Side-chain substitutions in a minibinder against HPr

The target is the phosphocarrier protein HPr from Paenibacillus: MQKTFKITSEDGIHARPATALVNTANKFKSEVFAESGGRKVTMKSILGVLSFGLEPGDTITFLASGEDEAEVMAALEDIMVKEGLGDLHE

The starting design is a minibinder of 88 residues: GEVRYLTFKTRRMSIPVVLIESKNKDGETIYVLYEYDEKKGRPEKEPLSKIFKIGDDYYAYNFSDEYGKPENRVKVKIEGTSLTIVPQ

Modelled complex:
């Protein structure tokens, strides 16, 4: 299962919102990866998430695989929207 | 312990960080990574990561014990003043 977001936050995904995403991803059993600009990193690592250096207009794809993949995806989407980090890209 | 000022190189941005040598509760050497606030001239209050050196390699874990799973670690490289993620 995957969903792509367009970054809308002027500050991108800095340490505080990155921590929220990582904390959330770590609560679920599914593997969760992020992909942007040809790089793929685990969403369960704070340095991994920060390594993207995302700016407004960039895209990031979350990839969730496991028995609770729908739940972790929904939780990550909620943070993306609630924290004003990005919107679902279509 | 030793204090090193580094730059965390991301795809497009450079993030100032500071690496502080410390000891864990078992006396093992660890390195605690903080984001550095250049405007305030000090590290951020919350650490980002704890890093262990194994041989010539560095492995970064989330600082919080609730993320202490080995499968969540990333390999990092320190070259001069640059810190980068080694692709998985």
């Amino acid at each position: 299962m995957q969903k792509t977001f367009k970054i809308t936050s002027e500050d991108g995904i800095h340490a505080r919102p990155a921590t929220a995403l990582v904390n959330t991803a770590n609560k679920f059993k599914s593997e969760v990866f992020a992909e942007s600009g040809g790089r793929k990193v685990t969403m369960k690592s704070i340095l991994g998430v920060l390594s993207f250096g995302l700016e407004p207009g960039d895209t990031i794809t979350f990839l969730a695989s496991g028995e609770d993949e729908a739940e972790v995806m929904a939780a990550l989407e909620d943070i993306m929207v609630k924290e004003g980090l990005g919107d679902l890209h279509e | 312990g030793e204090v090193r000022y580094l730059t965390f190189k991301t795809r497009r941005m450079s993030i100032p960080v500071v690496l502080i040598e410390s000891k864990n509760k078992d006396g093992e050497t660890i390195y605690v990574l903080y984001e550095y606030d250049e405007k305030k001239g000090r590290p951020e209050k919350e650490p980002l990561s704890k890093i262990f050196k194994i041989g010539d390699d560095y492995y970064a874990y989330n600082f919080s014990d609730e993320y202490g799973k080995p499968e969540n670690r990333v390999k990092v490289k320190i070259e001069g003043t640059s810190l980068t993620i080694v692709p998985q």

The site centers on a target helix bearing I46, L47, L50 and S51. Binder F8, L33, S49 and I85, all on strands, gather around target L47. On one flank, binder R11 and R12 reach the acidic target residues E55 and D58. On the other, binder N62 and N72 lie by target K44. All structures and binding outcomes here are computed predictions, and none is measured.

1. I85V shortens a residue on binder strand 8 that rests against target L47 and S51. This mutant is predicted to grip the target more tightly than the start and becomes the running best. Valine keeps both contacts, and binder P87 now meets target R39. The smaller side chain may let the strand settle closer.

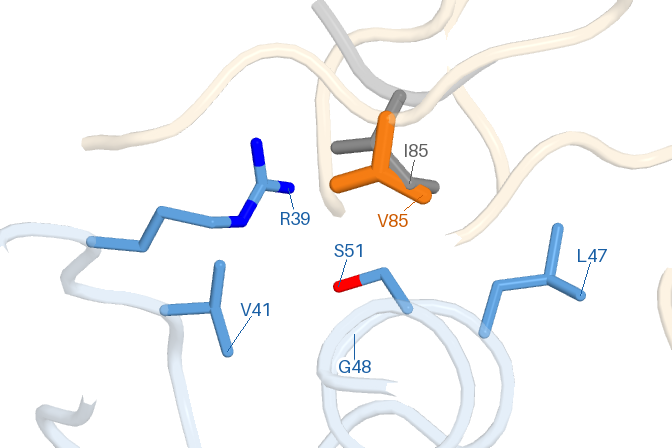
I85V beside target R39, L47 and S51, with the old side chain gray, the new one orange and target residues blue. The close-ups each come from a single predicted structure, whose polar contacts are dashed; the text goes by what most predictions agree on, which may be fewer bonds.

2. A60F puts a ring on binder strand 6, where alanine only grazes target L47. Against the running best, predicted binding is far worse. Phenylalanine presses on target S45, L47 and G48, the binder shifts, and its N62 loses a hydrogen bond to the backbone of target I46. There is probably too little room for a ring.

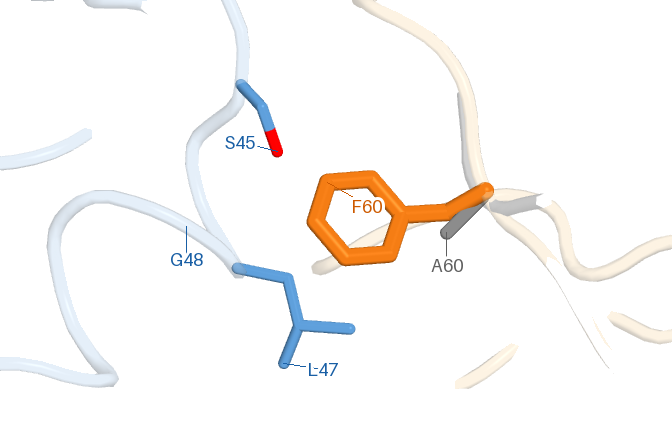
A60F with target S45, L47 and G48.

3. Y61F removes a hydroxyl from a residue on binder strand 6 that has no lasting contact with the target. The substitution impairs modelled binding. Phenylalanine makes no stable contact either, so the contacts do not explain the loss.

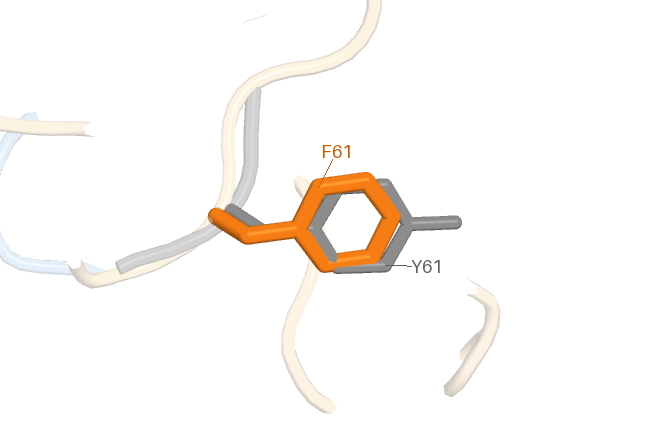
Y61F, with no target residue near enough to be drawn.

4. N72L replaces a binder loop asparagine that lies against target K44. This form is predicted to hold the target less tightly. Leucine still touches the lysine, but a hydrocarbon side chain is probably a poorer neighbor for its charge.

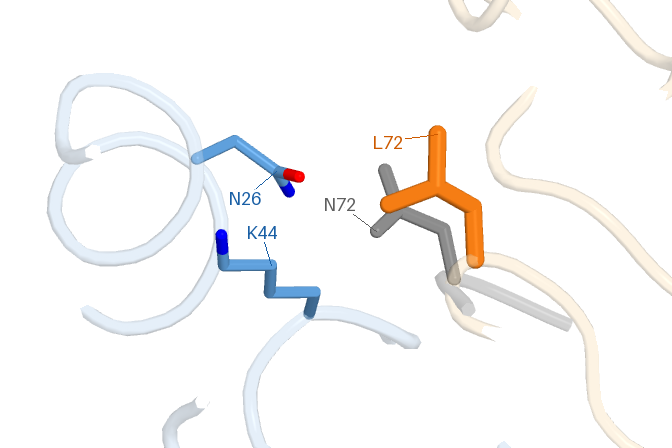
N72L near target N26 and K44.

5. V74L lengthens a residue on binder strand 7 that touches target S45. Computed binding is worse than for the running best. Leucine reaches target V41, T42 and L47 as well, while binder N62 loses its bond to the backbone of target I46. The added packing may come at the cost of a more valuable hydrogen bond.

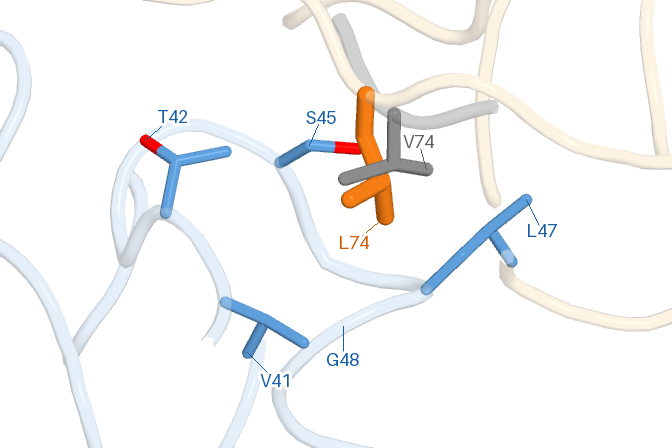
V74L among target V41, T42, S45 and L47.

6. M13R places a positive charge in a binder loop, where methionine has no regular target partner. The substitution improves predicted binding and joins I85V in the running best. Arginine forms a salt bridge with target E55, while binder R12 gives up its own. Since the bridge merely changes hands, the benefit may come from extra positive charge near an acidic patch.

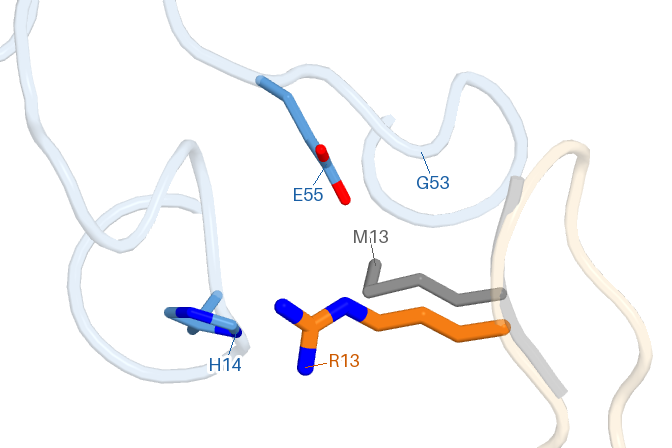
M13R with target H14, G53 and E55.

7. N62L replaces the asparagine on binder strand 6 that touches target I46 and hydrogen-bonds to its backbone. The mutant is expected to grip far less tightly. Leucine contacts target V22 instead, and the backbone hydrogen bond from binder V85 to target R39 also disappears. A leucine side chain cannot hydrogen-bond, so the loss suggests that the amide anchors the binder.

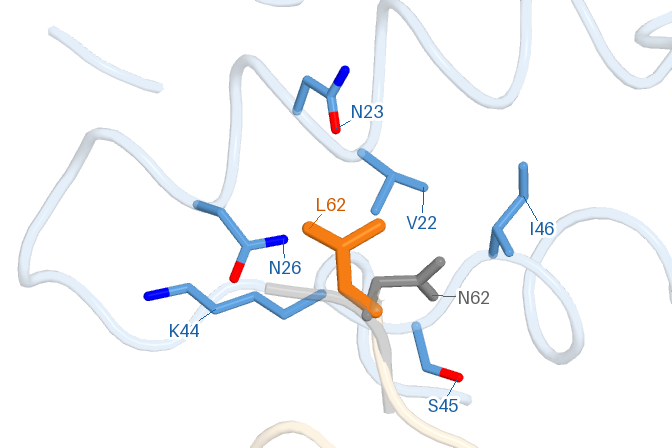
N62L near target V22, K44 and I46.

8. L33P puts proline on binder strand 3, where leucine leans on target L47. Predicted binding is about equal to that of the running best, which keeps leucine. Proline hardly reaches target L47, while binder F63 gains contact with target K44. The gain may offset the lost packing.

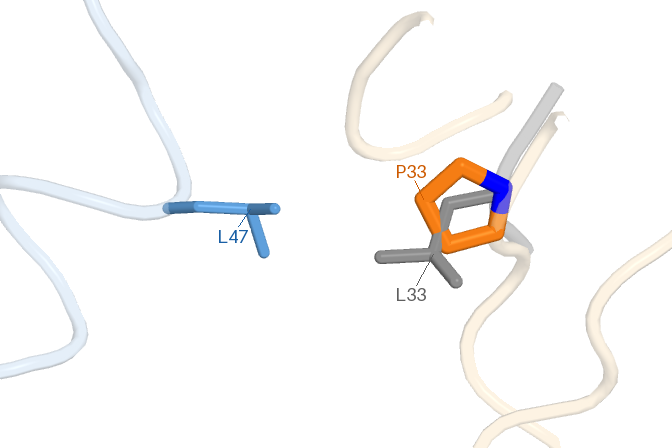
L33P beside target L47.

9. T10G strips the side chain from a binder loop residue touching target L50 and S51. In this binder, it impairs computed binding. Glycine only brushes target S51, and the salt bridge to target E55 passes from binder R13 back to R12. Threonine probably both fills space and steadies the loop.

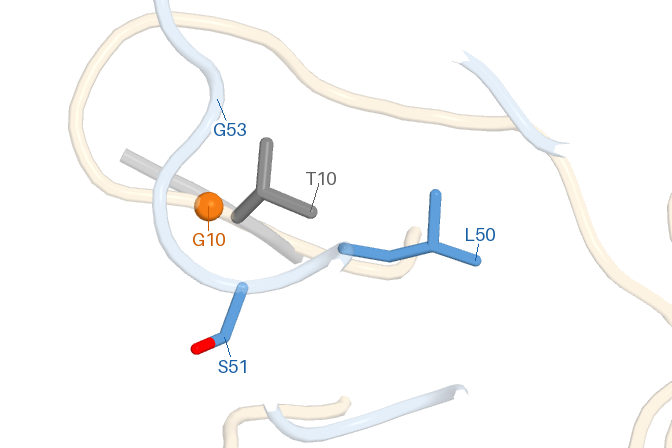
T10G with target L50, S51 and G53.

10. Q88W changes the binder's C-terminal residue, which touches target V41 and hydrogen-bonds to the backbones of target K40 and T42. The predicted grip is far weaker. Tryptophan keeps the backbone bond to target K40 and lies against target F33 and K40, but loses the other contacts. The ring's packing seems a poor exchange for the bond to target T42.

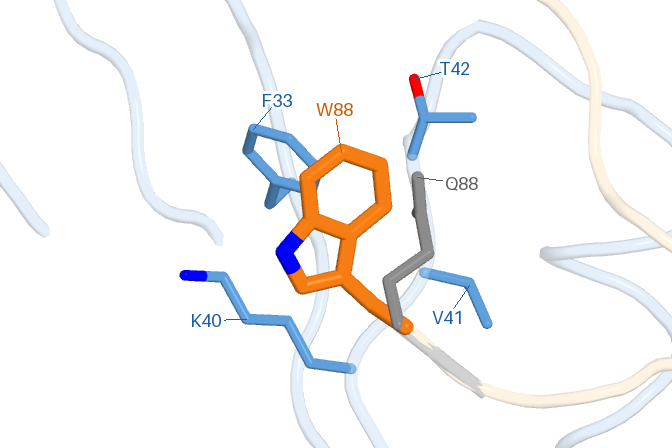
Q88W among target F33, K40, V41 and T42.

11. S49I enlarges a residue on binder strand 5 that contacts target L47. Relative to the running best, modelled binding is worse. Isoleucine still meets that leucine, but binder L33 and A60 no longer do, and binder V74 leaves target S45. The branched side chain may hold its neighbors off the target.

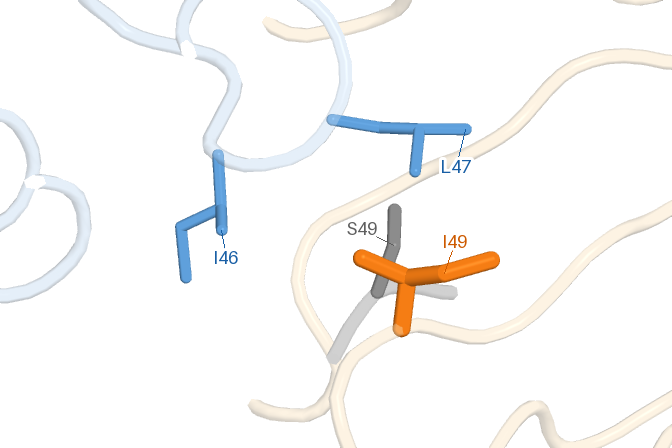
S49I beside target I46 and L47.

12. P87Y replaces a proline in the binder's tail that rests on target R39. It has little effect on predicted binding and is not carried forward. Tyrosine adds contact with target V41 and a hydrogen bond to target S51, but binder N62 loses its bond to target I46, as does binder V85 to target R39. Gains and losses appear to cancel.

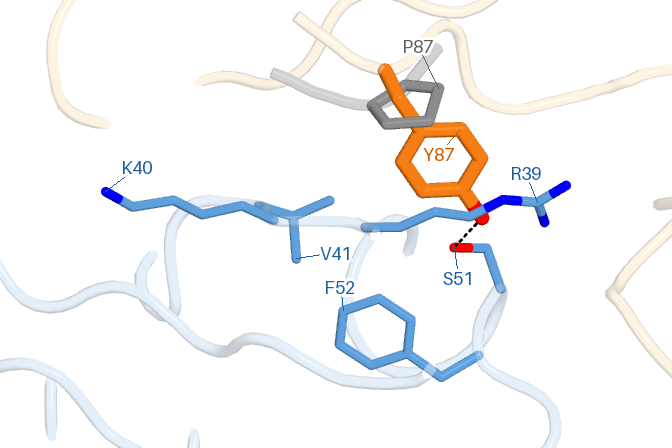
P87Y with target R39, V41 and S51.

13. N72D puts a negative charge on a binder loop residue that by now only skims target K44. This form is predicted to grip more tightly, and the running best becomes I85V/M13R/N72D. Aspartate settles against the lysine. Charge attraction is a likely reason, although no salt bridge is modelled.

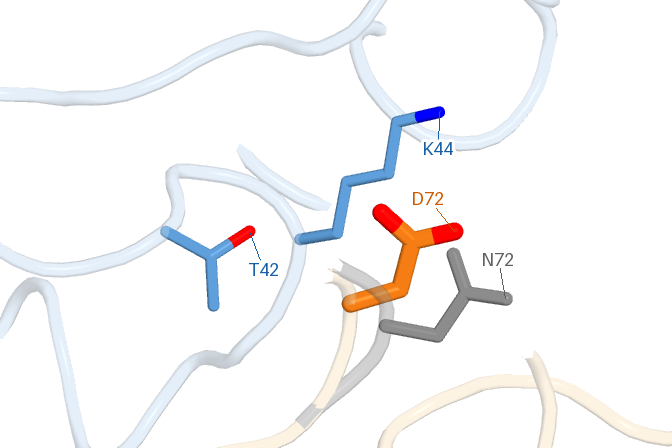
N72D near target T42 and K44.

14. R73A truncates a binder loop arginine that has only glancing contact with target T42. Computed binding is far worse than for the running best. Alanine has no lasting target contact, binder N62 loses its packing against target I46, and binder V85 loses its bond to target R39. The arginine's direct contact hardly explains so large a drop, so it may support the binder's shape.

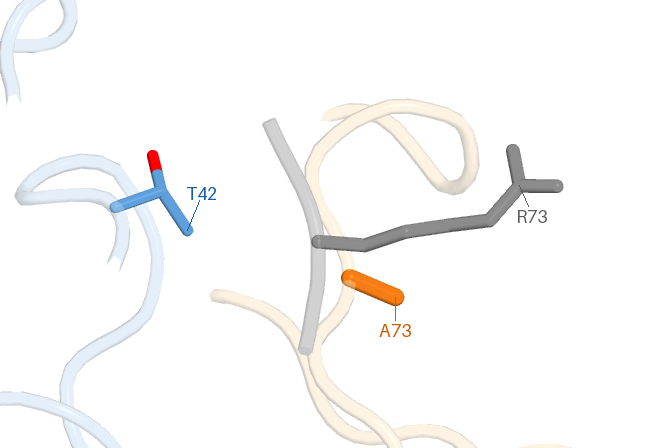
R73A beside target T42.

15. D72Q exchanges the binder aspartate lying against target K44 for a longer, neutral amide. The substitution impairs predicted binding. Glutamine hydrogen-bonds to target N26 instead. Together with the asparagine and leucine results, this suggests that the position favors a short acid beside the lysine over polarity alone.

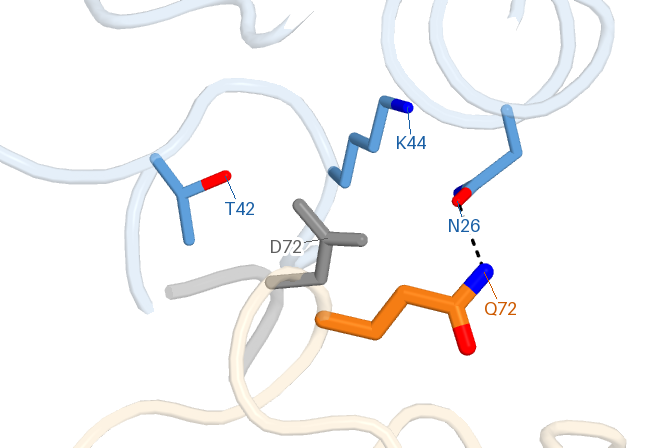
D72Q with target N26, T42 and K44.

16. Q88E turns the binder's terminal glutamine, which engages target K40, V41 and T42, into an acid of similar size. The mutant is expected to hold the target less tightly. Only the backbone bond to target K40 survives. As with tryptophan, the bond to target T42 is lost, here probably because a carboxylate cannot donate a hydrogen bond.

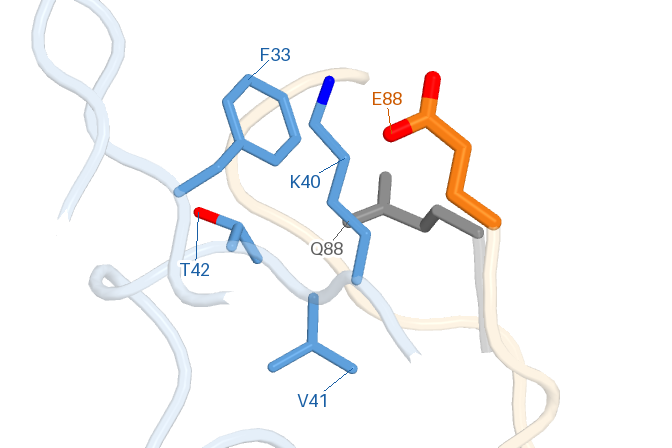
Q88E near target K40, V41 and T42.

17. L83F enlarges a residue on binder strand 8 that scarcely reaches target L47. Against the running best, predicted binding is far worse. Phenylalanine makes fuller contact with that leucine, but binder L48 loses touch with it and binder N62 releases target I46. The ring may wedge the surfaces apart.

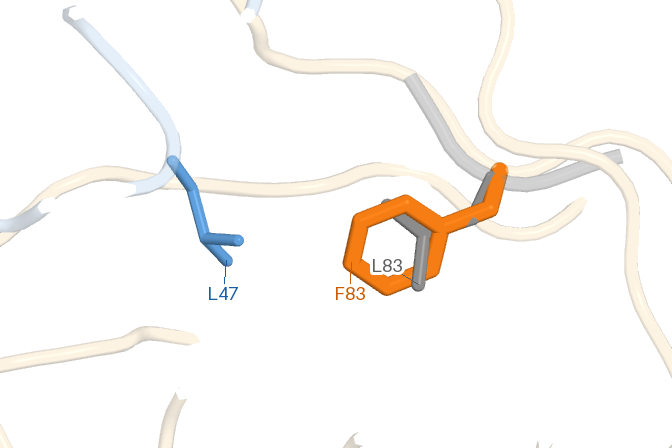
L83F beside target L47.

The best design overall is I85V/M13R/N72D. Its modelled interface is confident, and it is predicted to bind far better than the start.

Its sequence is: GEVRYLTFKTRRRSIPVVLIESKNKDGETIYVLYEYDEKKGRPEKEPLSKIFKIGDDYYAYNFSDEYGKPEDRVKVKIEGTSLTVVPQ

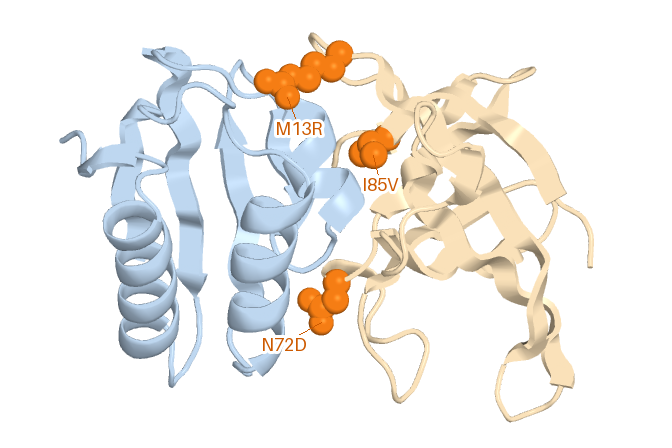
The final complex, with the target pale blue, the binder pale orange and the side chains of I85V/M13R/N72D as orange spheres.

The predictions favor a close, uncrowded fit around target L47, L50 and S51, supplied by binder F8, T10, L33, L48, S49 and V85. Of these, position 33 tolerates proline, position 10 prefers threonine to glycine, and position 85 prefers valine to isoleucine. Extra bulk is best avoided here: the larger residues tried at binder positions 49, 60, 74 and 83 all lower predicted binding, even when they add contacts.

Around this core, the predictions favor amides that bond to the target's backbone, with binder N62 at target I46 and binder Q88 at target T42. They also favor complementary charge, with arginines at binder positions 11 to 13 near target D11, E55 and D58, and aspartate at binder position 72 beside target K44. Binder Y61 and R73 are worth keeping too, since replacing either weakens predicted binding although they have little or no contact with the target.